The binder covered a face of an arrestin-like N-terminal domain-containing protein from unclassified Planctomycetota. This surface consisted mostly of β-strands, with a few loop residues, and mixed hydrophobic side chains with acidic and basic ones. The binder was a 120-residue nanobody (VHH). All structures and binding effects described here were predicted, and none was measured.

Target sequence: MAKLGIELNGNKTVFAPGEPVEGRIEWHLDANPTALELSLLWYTSGKGTRDVGLCGTHRVEHPGSFGSDNFRFTLPPGPYSFSGRLISLIWTLELTSTPGDETVRQEIVLSPTGKEITLPAISPMPSGQDEPS

Starting nanobody: QVQLQESGGGLVQPGGSLRLSCTASESISGFYRMGWYRQISGKERELVARITVLDGRADYSDSVKGRFTITRDNTKNTVYLQMNSLKRGDTAVYYCNAYLPSPGRDDNIWGQGTQVTVSS

Predicted complex (target, then binder):
């Protein structure tokens, strides 16, 4: 049965700026893909215009139908993860096969303290280089 | 909702060229990937070419590599597929796709398809 997997070291999912995001990807596919690509990206969700940023990519050319590979990304200073009433900013790892287009995701959190932060329901959002409240 | 409009399909002789266009109803700078898929009659839909919108990096299926080129124009919200050296086996309905990451829903947006027929 076809499977893609992302495994974070220590099952760590919450990070501060500059911390490494390390782990292993694993695959067991029905056919040989041309490539596997692991991307670290953020996107906005909710009301308004969609936005997305690509932080980094780890690519395996001609990986075979099964295997594993280690990865390491360094998180940038921002933007920080947040969950707002109208809009959220979400960081994710995404592993995709080509040409099969199988995809798995692993959400992570980037916060100033390395701990998850929930925005207050009635506080205004800070401007500039915003910190989640 | 995001809409995708394809154009440029048609009838062409083997060895000929076509250029497909796909225009999005909003800015493509908010999309992660766009691409072209095709469905050859009697087969499952397959990837032809895919572009990562932010950096312009492209991936191609082995069957079209070297003959087809995907490009984007962010100012026109459009992705192009230049198809050269067309073969009878390239006959298919070609679909534009956009991929937008989102929690809890399917982020794939599809166009209606445009027919490409390679015949003498």
């Amino acid at each position: 049965m076809a499977k893609l997997g992302i495994e974070l070291n220590g099952n760590k999912t919450v990070f501060a700026p500059g911390e490494p995001v390390e782990g292993r990807i694993e695959w067991h596919l029905d056919a040989n893909p041309t490539a596997l690509e692991l991307s670290l990206l953020w996107y906005t969700s909710g009301k308004g215009t969609r936005d997305v940023g690509l932080c980094g990519t780890h690519r395996v050319e001609h990986p075979g139908s099964f295997g594993s590979d280690n990865f390491r990304f360094t998180l940038p200073p921002g933007p920080y993860s947040f969950s707002g009433r109208l809009i959220s900013l979400i960081w994710t790892l995404e592993l995709t096969s080509t040409p099969g287009d199988e995809t798995v995701r692993q959400e992570i959190v980037l916060s100033p303290t390395g701990k998850e932060i929930t925005l207050p329901a009635i506080s205004p959002m800070p401007s500039g280089q915003d910190e989640p409240s | 909702q995001v809409q995708l409009q394809e154009s440029g399909g048609g009838l062409v002789q083997p060895g000929g060229s076509l250029r497909l266009s796909c225009t999005a109803s909003e800015s493509i700078s908010g999309f992660y990937r766009m691409g072209w898929y095709r469905q050859i009659s009697g087969k499952e839909r397959e990837l032809v070419a895919r572009i990562t919108v932010l950096d312009g990096r492209a991936d191609y299926s082995d069957s079209v590599k070297g003959r087809f080129t995907i490009t984007r124009d962010n100012t026109k919200n459009t992705v192009y597929l230049q198809m050269n050296s067309l073969k009878r086996g390239d006959t298919a309905v070609y679909y534009c796709n956009a991929y937008l990451p989102s929690p809890g829903r399917d982020d794939n947006i599809w166009g209606q398809g445009t027919q490409v027929t390679v015949s003498s």

Numbering runs sequentially along each chain rather than following an antibody scheme. Substitutions always refer to the binder. Each variant was built on the baseline, the best design up to that point, and compared with it.

## Variant 1: Y99S+L100V+S102P

In CDR3, Y99 hydrogen-bonded to target E94 and R105, L100 lay against target R50, and the S102 backbone hydrogen-bonded to target R105. According to the structural model, the substitutions greatly decreased binding. V100 kept its contact, but S99 had no steady partner and P102 only grazed target Y43 and S45. The lost hydrogen bonds probably mattered, though no single substitution could be blamed.

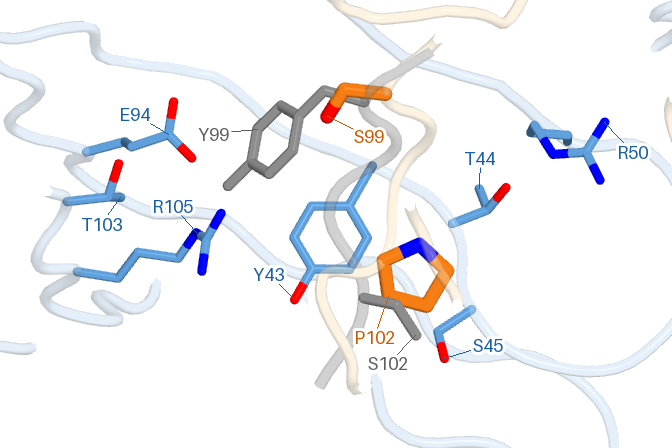
S102P and Y99S near target Y43, S45, E94 and R105, with old side chains gray, new ones orange and target residues blue. These views use one predicted model apiece and draw its polar contacts as dashes; only those that persist from model to model count as bonds in the text.

## Variant 2: F31P+R33Y+R105F

In CDR1, F31 brushed target V52, while R33 formed salt bridges with target E37 and E94 and a hydrogen bond to T96. Binder R105, in CDR3, had no steady contact. Predicted binding was far weaker than the baseline's. The complex could not be placed reliably, so new contacts were unknown. Removing a positive charge from beside the glutamates was one plausible cause.

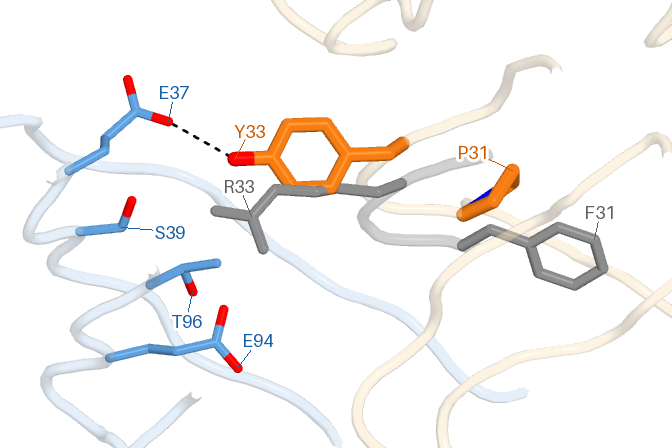
R33Y and F31P with target E37, S39, E94 and T96.

## Variant 3: L100I

Binder L100 rested against target R50. The computed verdict on L100I was improved binding, and it became the baseline. Isoleucine touched the same arginine, so the contacts did not explain the gain.

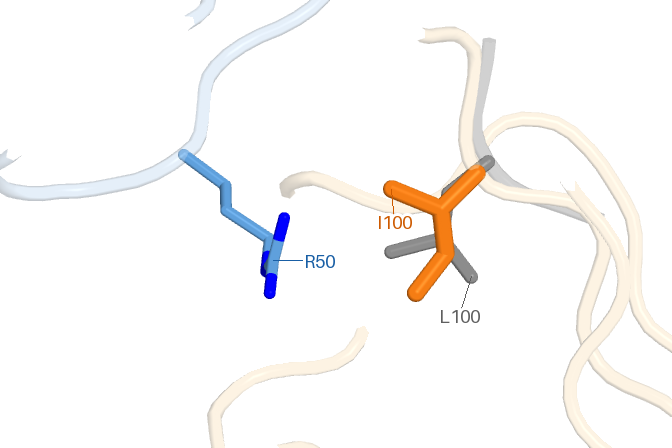
L100I beside target R50.

## Variant 4: G30F+Y32H+P101R

In CDR1, G30 skimmed target R50, D51 and V52, and Y32 hydrogen-bonded to target S39 while lying against L41 and L54. In CDR3, P101 sat on target Y43. In the prediction, this combination hurt binding badly. No dependable arrangement of the complex emerged. Bulk in place of glycine or charge at a hydrophobic contact could each have been responsible.

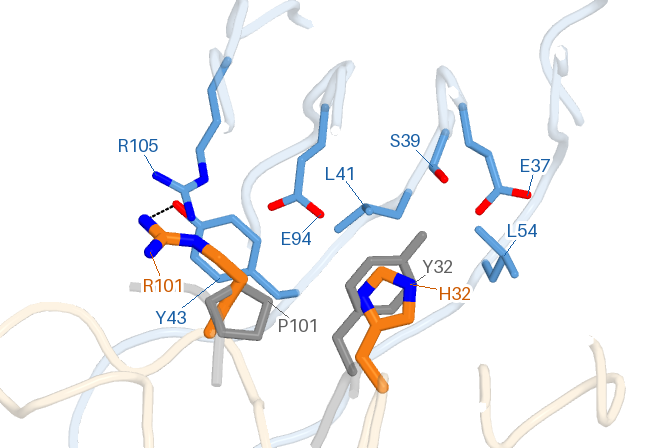
Y32H and P101R near target S39, L41, Y43 and L54.

## Variant 5: P101L+R105G

Binder P101 touched target Y43, and binder R105 had no lasting partner. When modeled, the pair appeared to enhance binding, and both were carried forward. L101 covered target L41 as well as Y43, and binder P103 gained contact with target I90. Leucine plausibly filled this hydrophobic patch better. G105 made no steady contact, but its contribution could not be separated.

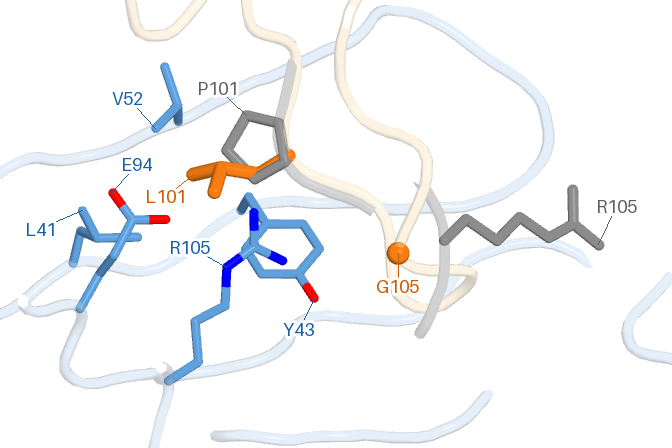
P101L and R105G with target L41, Y43, V52, E94 and R105.

## Variant 6: Y32H+L54Q+D55S

Binder Y32 hydrogen-bonded to target S39 and touched L41. In CDR2, binder L54 lay across target V52, G53 and L54, and D55 grazed target L54. The structural model indicated increased binding, and all three substitutions joined the baseline.

H32 stayed on target L41 and hydrogen-bonded to E94, Q54 still touched target V52 and L54, and S55 remained peripheral. Binder R57 gained a salt bridge to target E61, while binder R33 lost its bridge to E37. The new polar pairings may have outweighed the losses. Y32H had also been in variant 4, a reminder that a group's result says little about each member.

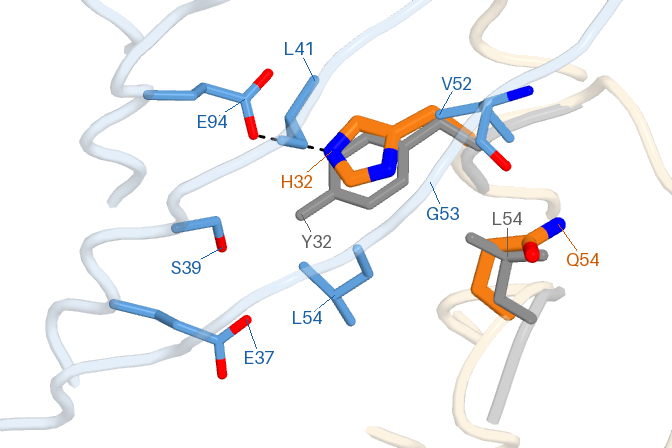
Y32H and L54Q near target S39, L41, V52, L54 and E94.

## Variant 7: R33K+L101S

Binder R33 paired with target E94 and hydrogen-bonded to T96, while L101 nestled against target L41, Y43 and R105. This variant's computed binding fell far below the baseline's. K33 paired with target E37 instead. S101 kept Y43 and hydrogen-bonded to E94 but left L41 and R105. Binder Y37 and R50 also lost their polar bonds to target D101. Keeping the charge at position 33 apparently did not preserve the wider network, and serine offered less nonpolar surface.

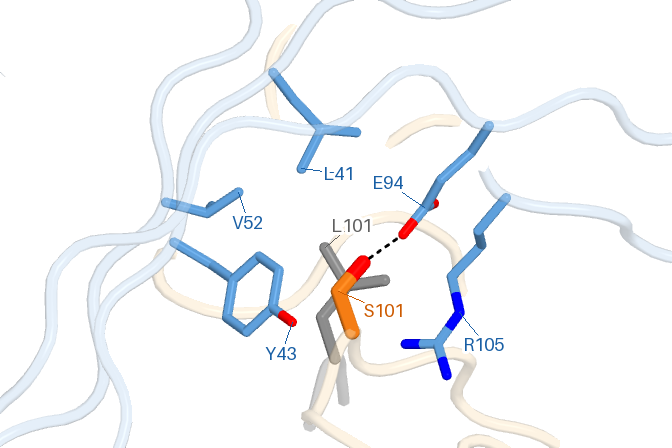
L101S with target L41, Y43, E94 and R105.

## Variant 8: S29F+F31D

In CDR1, S29 brushed target V52 and F31 leaned on target R50. The predicted verdict was greatly reduced binding. Aspartate might have been expected to pair with the arginine, but no trustworthy pose was obtained, and the cause remained open.

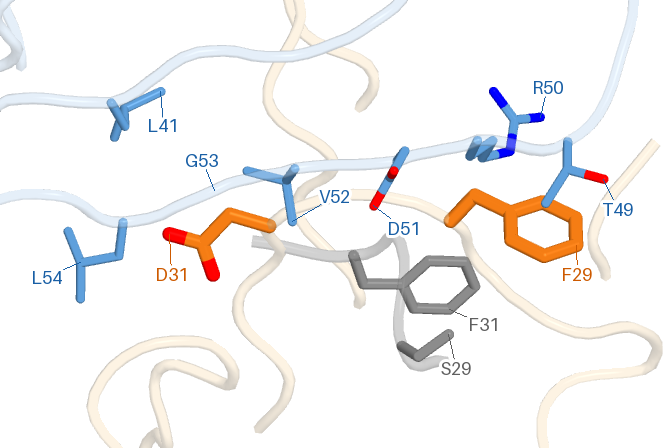
F31D and S29F, laid onto the earlier design's pose, near target R50, D51 and V52.

## Variant 9: E26L+R50K+D59S

In CDR1, E26 formed a salt bridge with target R50. In CDR2, binder R50 bonded to target T98 and D101, and D59 paired with target R59. Evaluated computationally, the substitutions hurt binding. K50 kept the arginine's partners, but L26 lost contact and S59 made only a hydrogen bond to target R59. Giving up these acidic partners for the target's arginines was a likely cost.

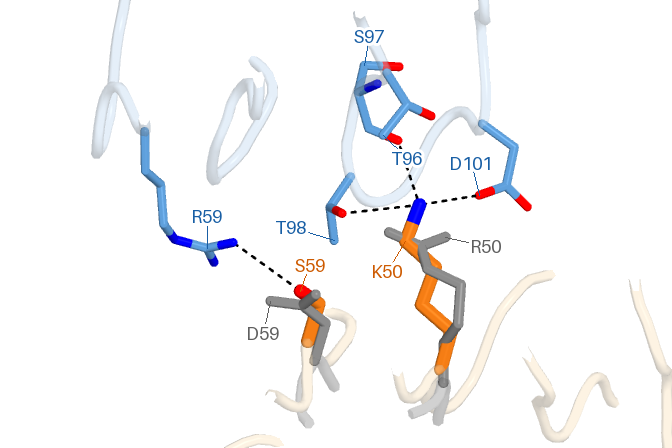
R50K and D59S with target R59, S97, T98 and D101.

## Variant 10: F31L+R50N+S102V

Binder F31 touched target R50, binder R50 held target T98 and D101, and the S102 backbone bonded to target R105. The modeled variant appeared to impair binding severely. V102 kept the backbone bond and added one to target Y43, but L31 made only glancing contact and N50 had no steady partner. The short, neutral asparagine could not replace the salt bridge to D101, which may explain part of the drop.

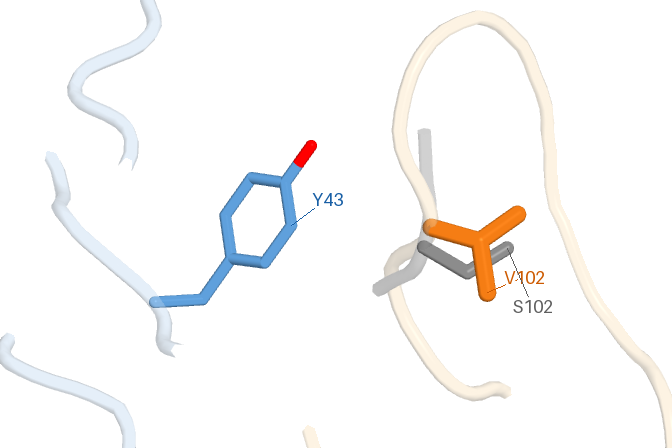
S102V beside target Y43.

## Variant 11: R33G

Binder R33 formed a salt bridge with target E94, and both hydrogen-bonded to and rested on T96. According to the structural model, R33G decreased binding. Glycine made no steady contact, and small gains elsewhere did not compensate. This single substitution suggested that arginine's reach and charge were useful here, consistent with the tyrosine and lysine variants.

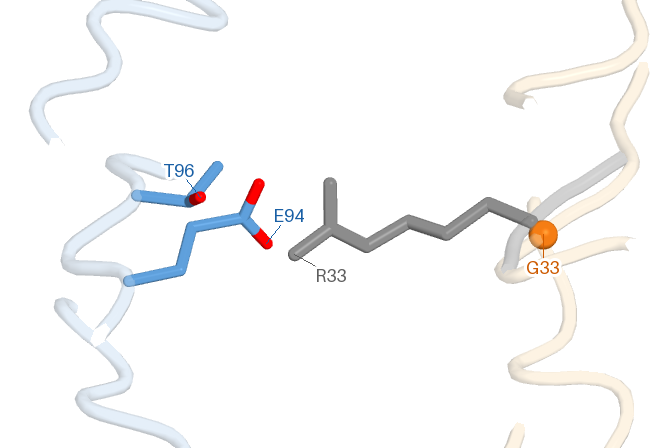
R33G with target E94 and T96.

## Variant 12: I100A

Binder I100 lay against target R50. Predicted binding of I100A was on par with the baseline's, and isoleucine was retained. Alanine still touched the arginine, and binder Y99 gained packing against target E94. A large side chain therefore seemed unnecessary, which left isoleucine's earlier advantage over leucine unexplained.

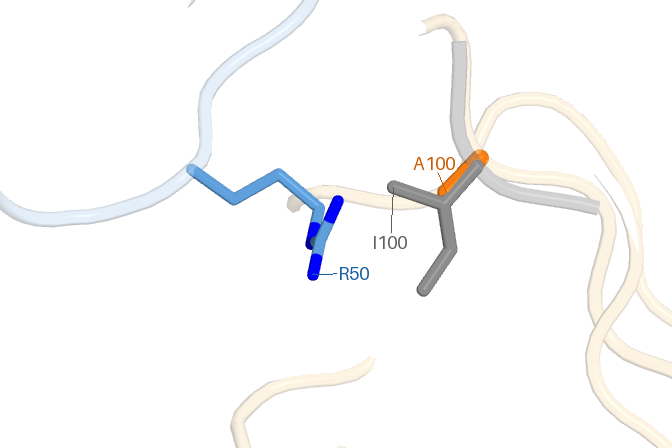
I100A beside target R50.

## Variant 13: Y99S

Binder Y99 hydrogen-bonded to target E94. The computed verdict on Y99S alone was reduced binding. Serine had no steady contact, and binder F31 and H32 lost their packing on target R50 and L41, respectively. Serine also carries a hydroxyl, but probably could not reach the glutamate without tyrosine's ring.

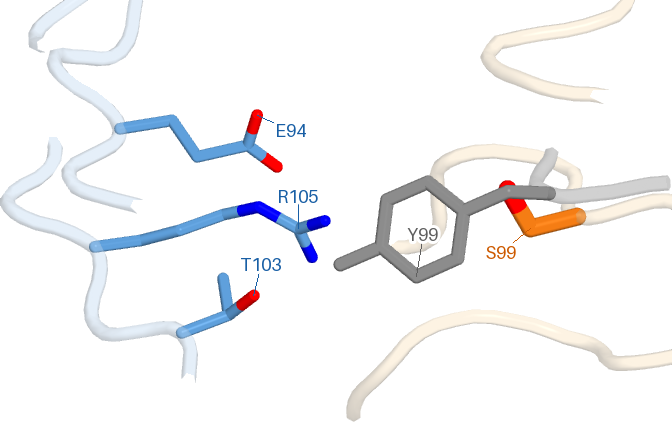
Y99S with target E94, T103 and R105.

## Variant 14: H32R+L101P

Binder H32 touched target L41 and hydrogen-bonded to E94, while L101 covered target L41, Y43 and R105. In the prediction, this pair hurt binding. R32 gained a salt bridge to E94 and a hydrogen bond to S39, but P101 touched only target Y43 and V52. Binder Y99 lost its bond to E94, and R33 its bond to T96. The new arginine may have competed with its neighbors, while proline gave up part of leucine's coverage.

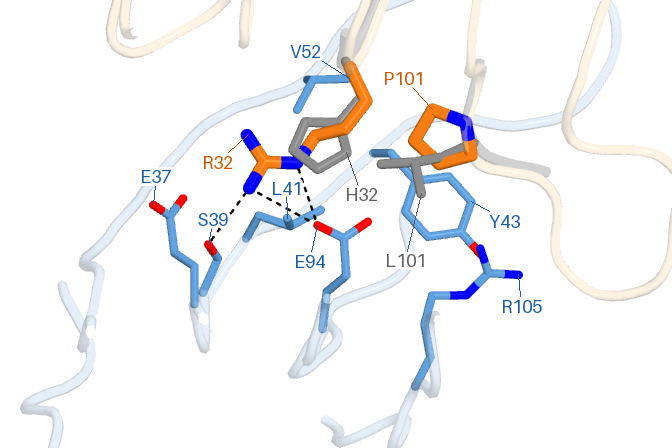
H32R and L101P near target S39, L41, Y43, V52 and E94.

## Variant 15: I100D+G105L

Binder I100 touched target R50, and G105 had no steady partner. As modeled, the substitutions appeared to impair binding greatly. D100 formed a salt bridge with target R50, and L105 grazed target R105. The backbone of binder S102 moved from target R105 to S45, and P103 lost contact with S45. A shift in CDR3 may have cost more than the salt bridge supplied.

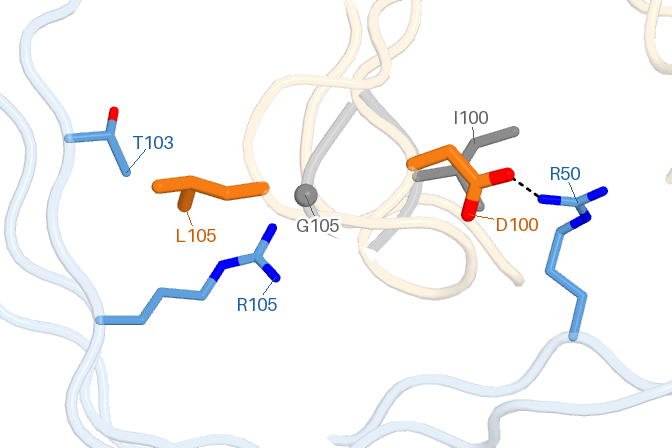
I100D and G105L with target R50, T103 and R105.

## Variant 16: G30E+L101F

Binder G30 skimmed target R50, D51 and V52, and L101 sat against target L41, Y43 and R105. The structural model showed a large decrease in binding. E30 touched target R50, and F101 added V52 to leucine's partners. However, binder F31 left target R50, S102 lost its backbone bond to target R105, and P103 left I90. Either larger side chain may have displaced its neighbors.

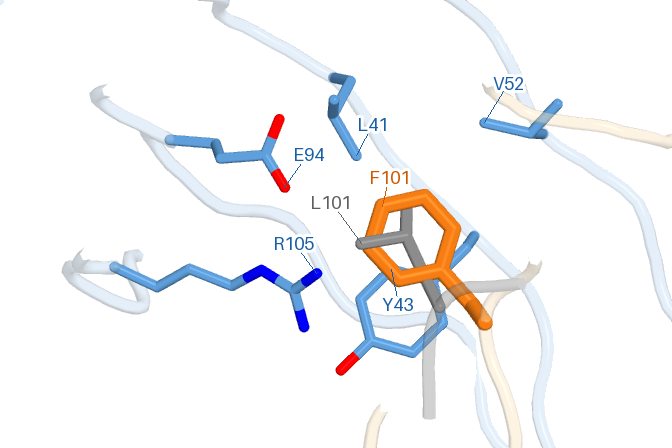
L101F with target L41, Y43, V52 and R105.

## Variant 17: D59Q+Y99T

Binder D59 paired with target R59, and Y99 hydrogen-bonded to target E94. Binding was predicted to be weaker than the baseline's. Q59 rested on target T98 without the salt bridge, and T99 had no steady contact. Both losses probably counted, with threonine apparently too short, like serine.

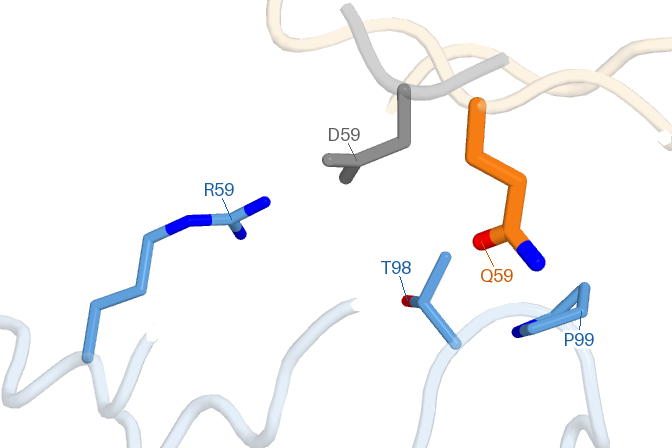
D59Q with target R59, T98 and P99.

## Variant 18: R50A+Y99D

Binder R50 bonded to target T98 and D101, and Y99 to target E94. The predicted verdict was sharply reduced binding. A50 had no steady partner. D99 formed a salt bridge with target R105 but sat near the like-charged E94, and binder S102 lost its backbone bond. Repulsion and the missing bridge to D101 were both plausible causes.

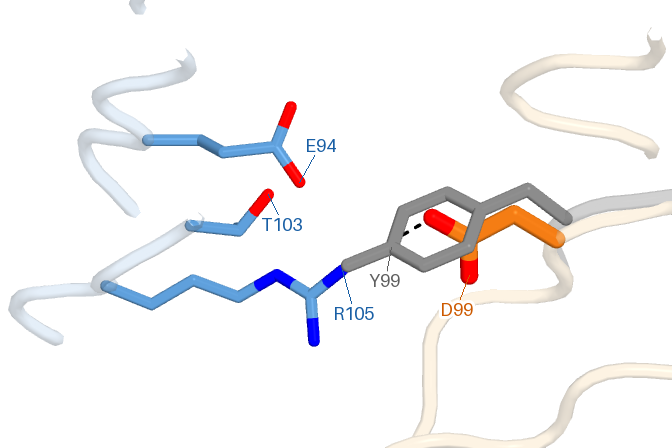
Y99D with target E94, T103 and R105.

## The resulting design

The best design was variant 6, carrying Y32H+L54Q+D55S+L100I+P101L+R105G. It was predicted to bind far better than the starting nanobody, with a confidently modeled interface.

Final sequence: QVQLQESGGGLVQPGGSLRLSCTASESISGFHRMGWYRQISGKERELVARITVQSGRADYSDSVKGRFTITRDNTKNTVYLQMNSLKRGDTAVYYCNAYILSPGGDDNIWGQGTQVTVSS

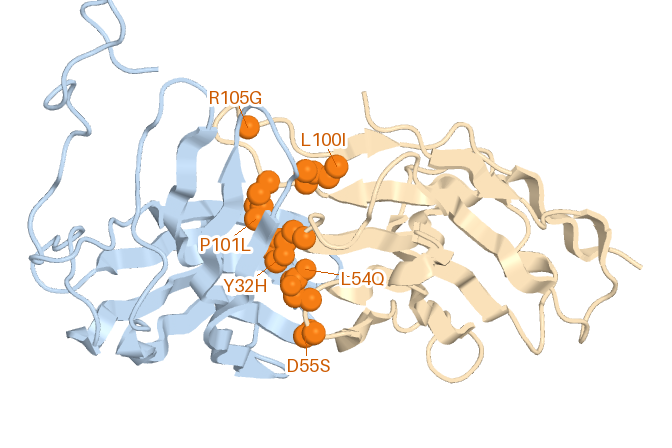
The whole final complex, with the target pale blue, the binder pale orange and side chains that differ from the start as orange spheres.

## What the predictions favored

The predictions favored long side chains that reached target E94 from binder positions 33 and 99, with arginine and tyrosine the best tried. Single substitutions supported both choices. Binder H32 shared that glutamate.

Evidence from combined substitutions favored a medium-sized hydrophobic residue, leucine, at binder 101 over target L41 and Y43. It also favored a positive residue at binder 50 for target D101, and acidic residues at binder 26 and 59 for target R50 and R59. Binder R57 and D107 supplied further salt bridges but were never varied. At binder 100, isoleucine and alanine served about equally.

The changes to avoid were shortening binder 33 or 99 and, less certainly, removing the charge at 50, placing an acid beside target E94 or enlarging the glycines at binder 30 and 105. New contacts gave no predicted benefit in variants that also lost the backbone bond between binder 102 and target R105.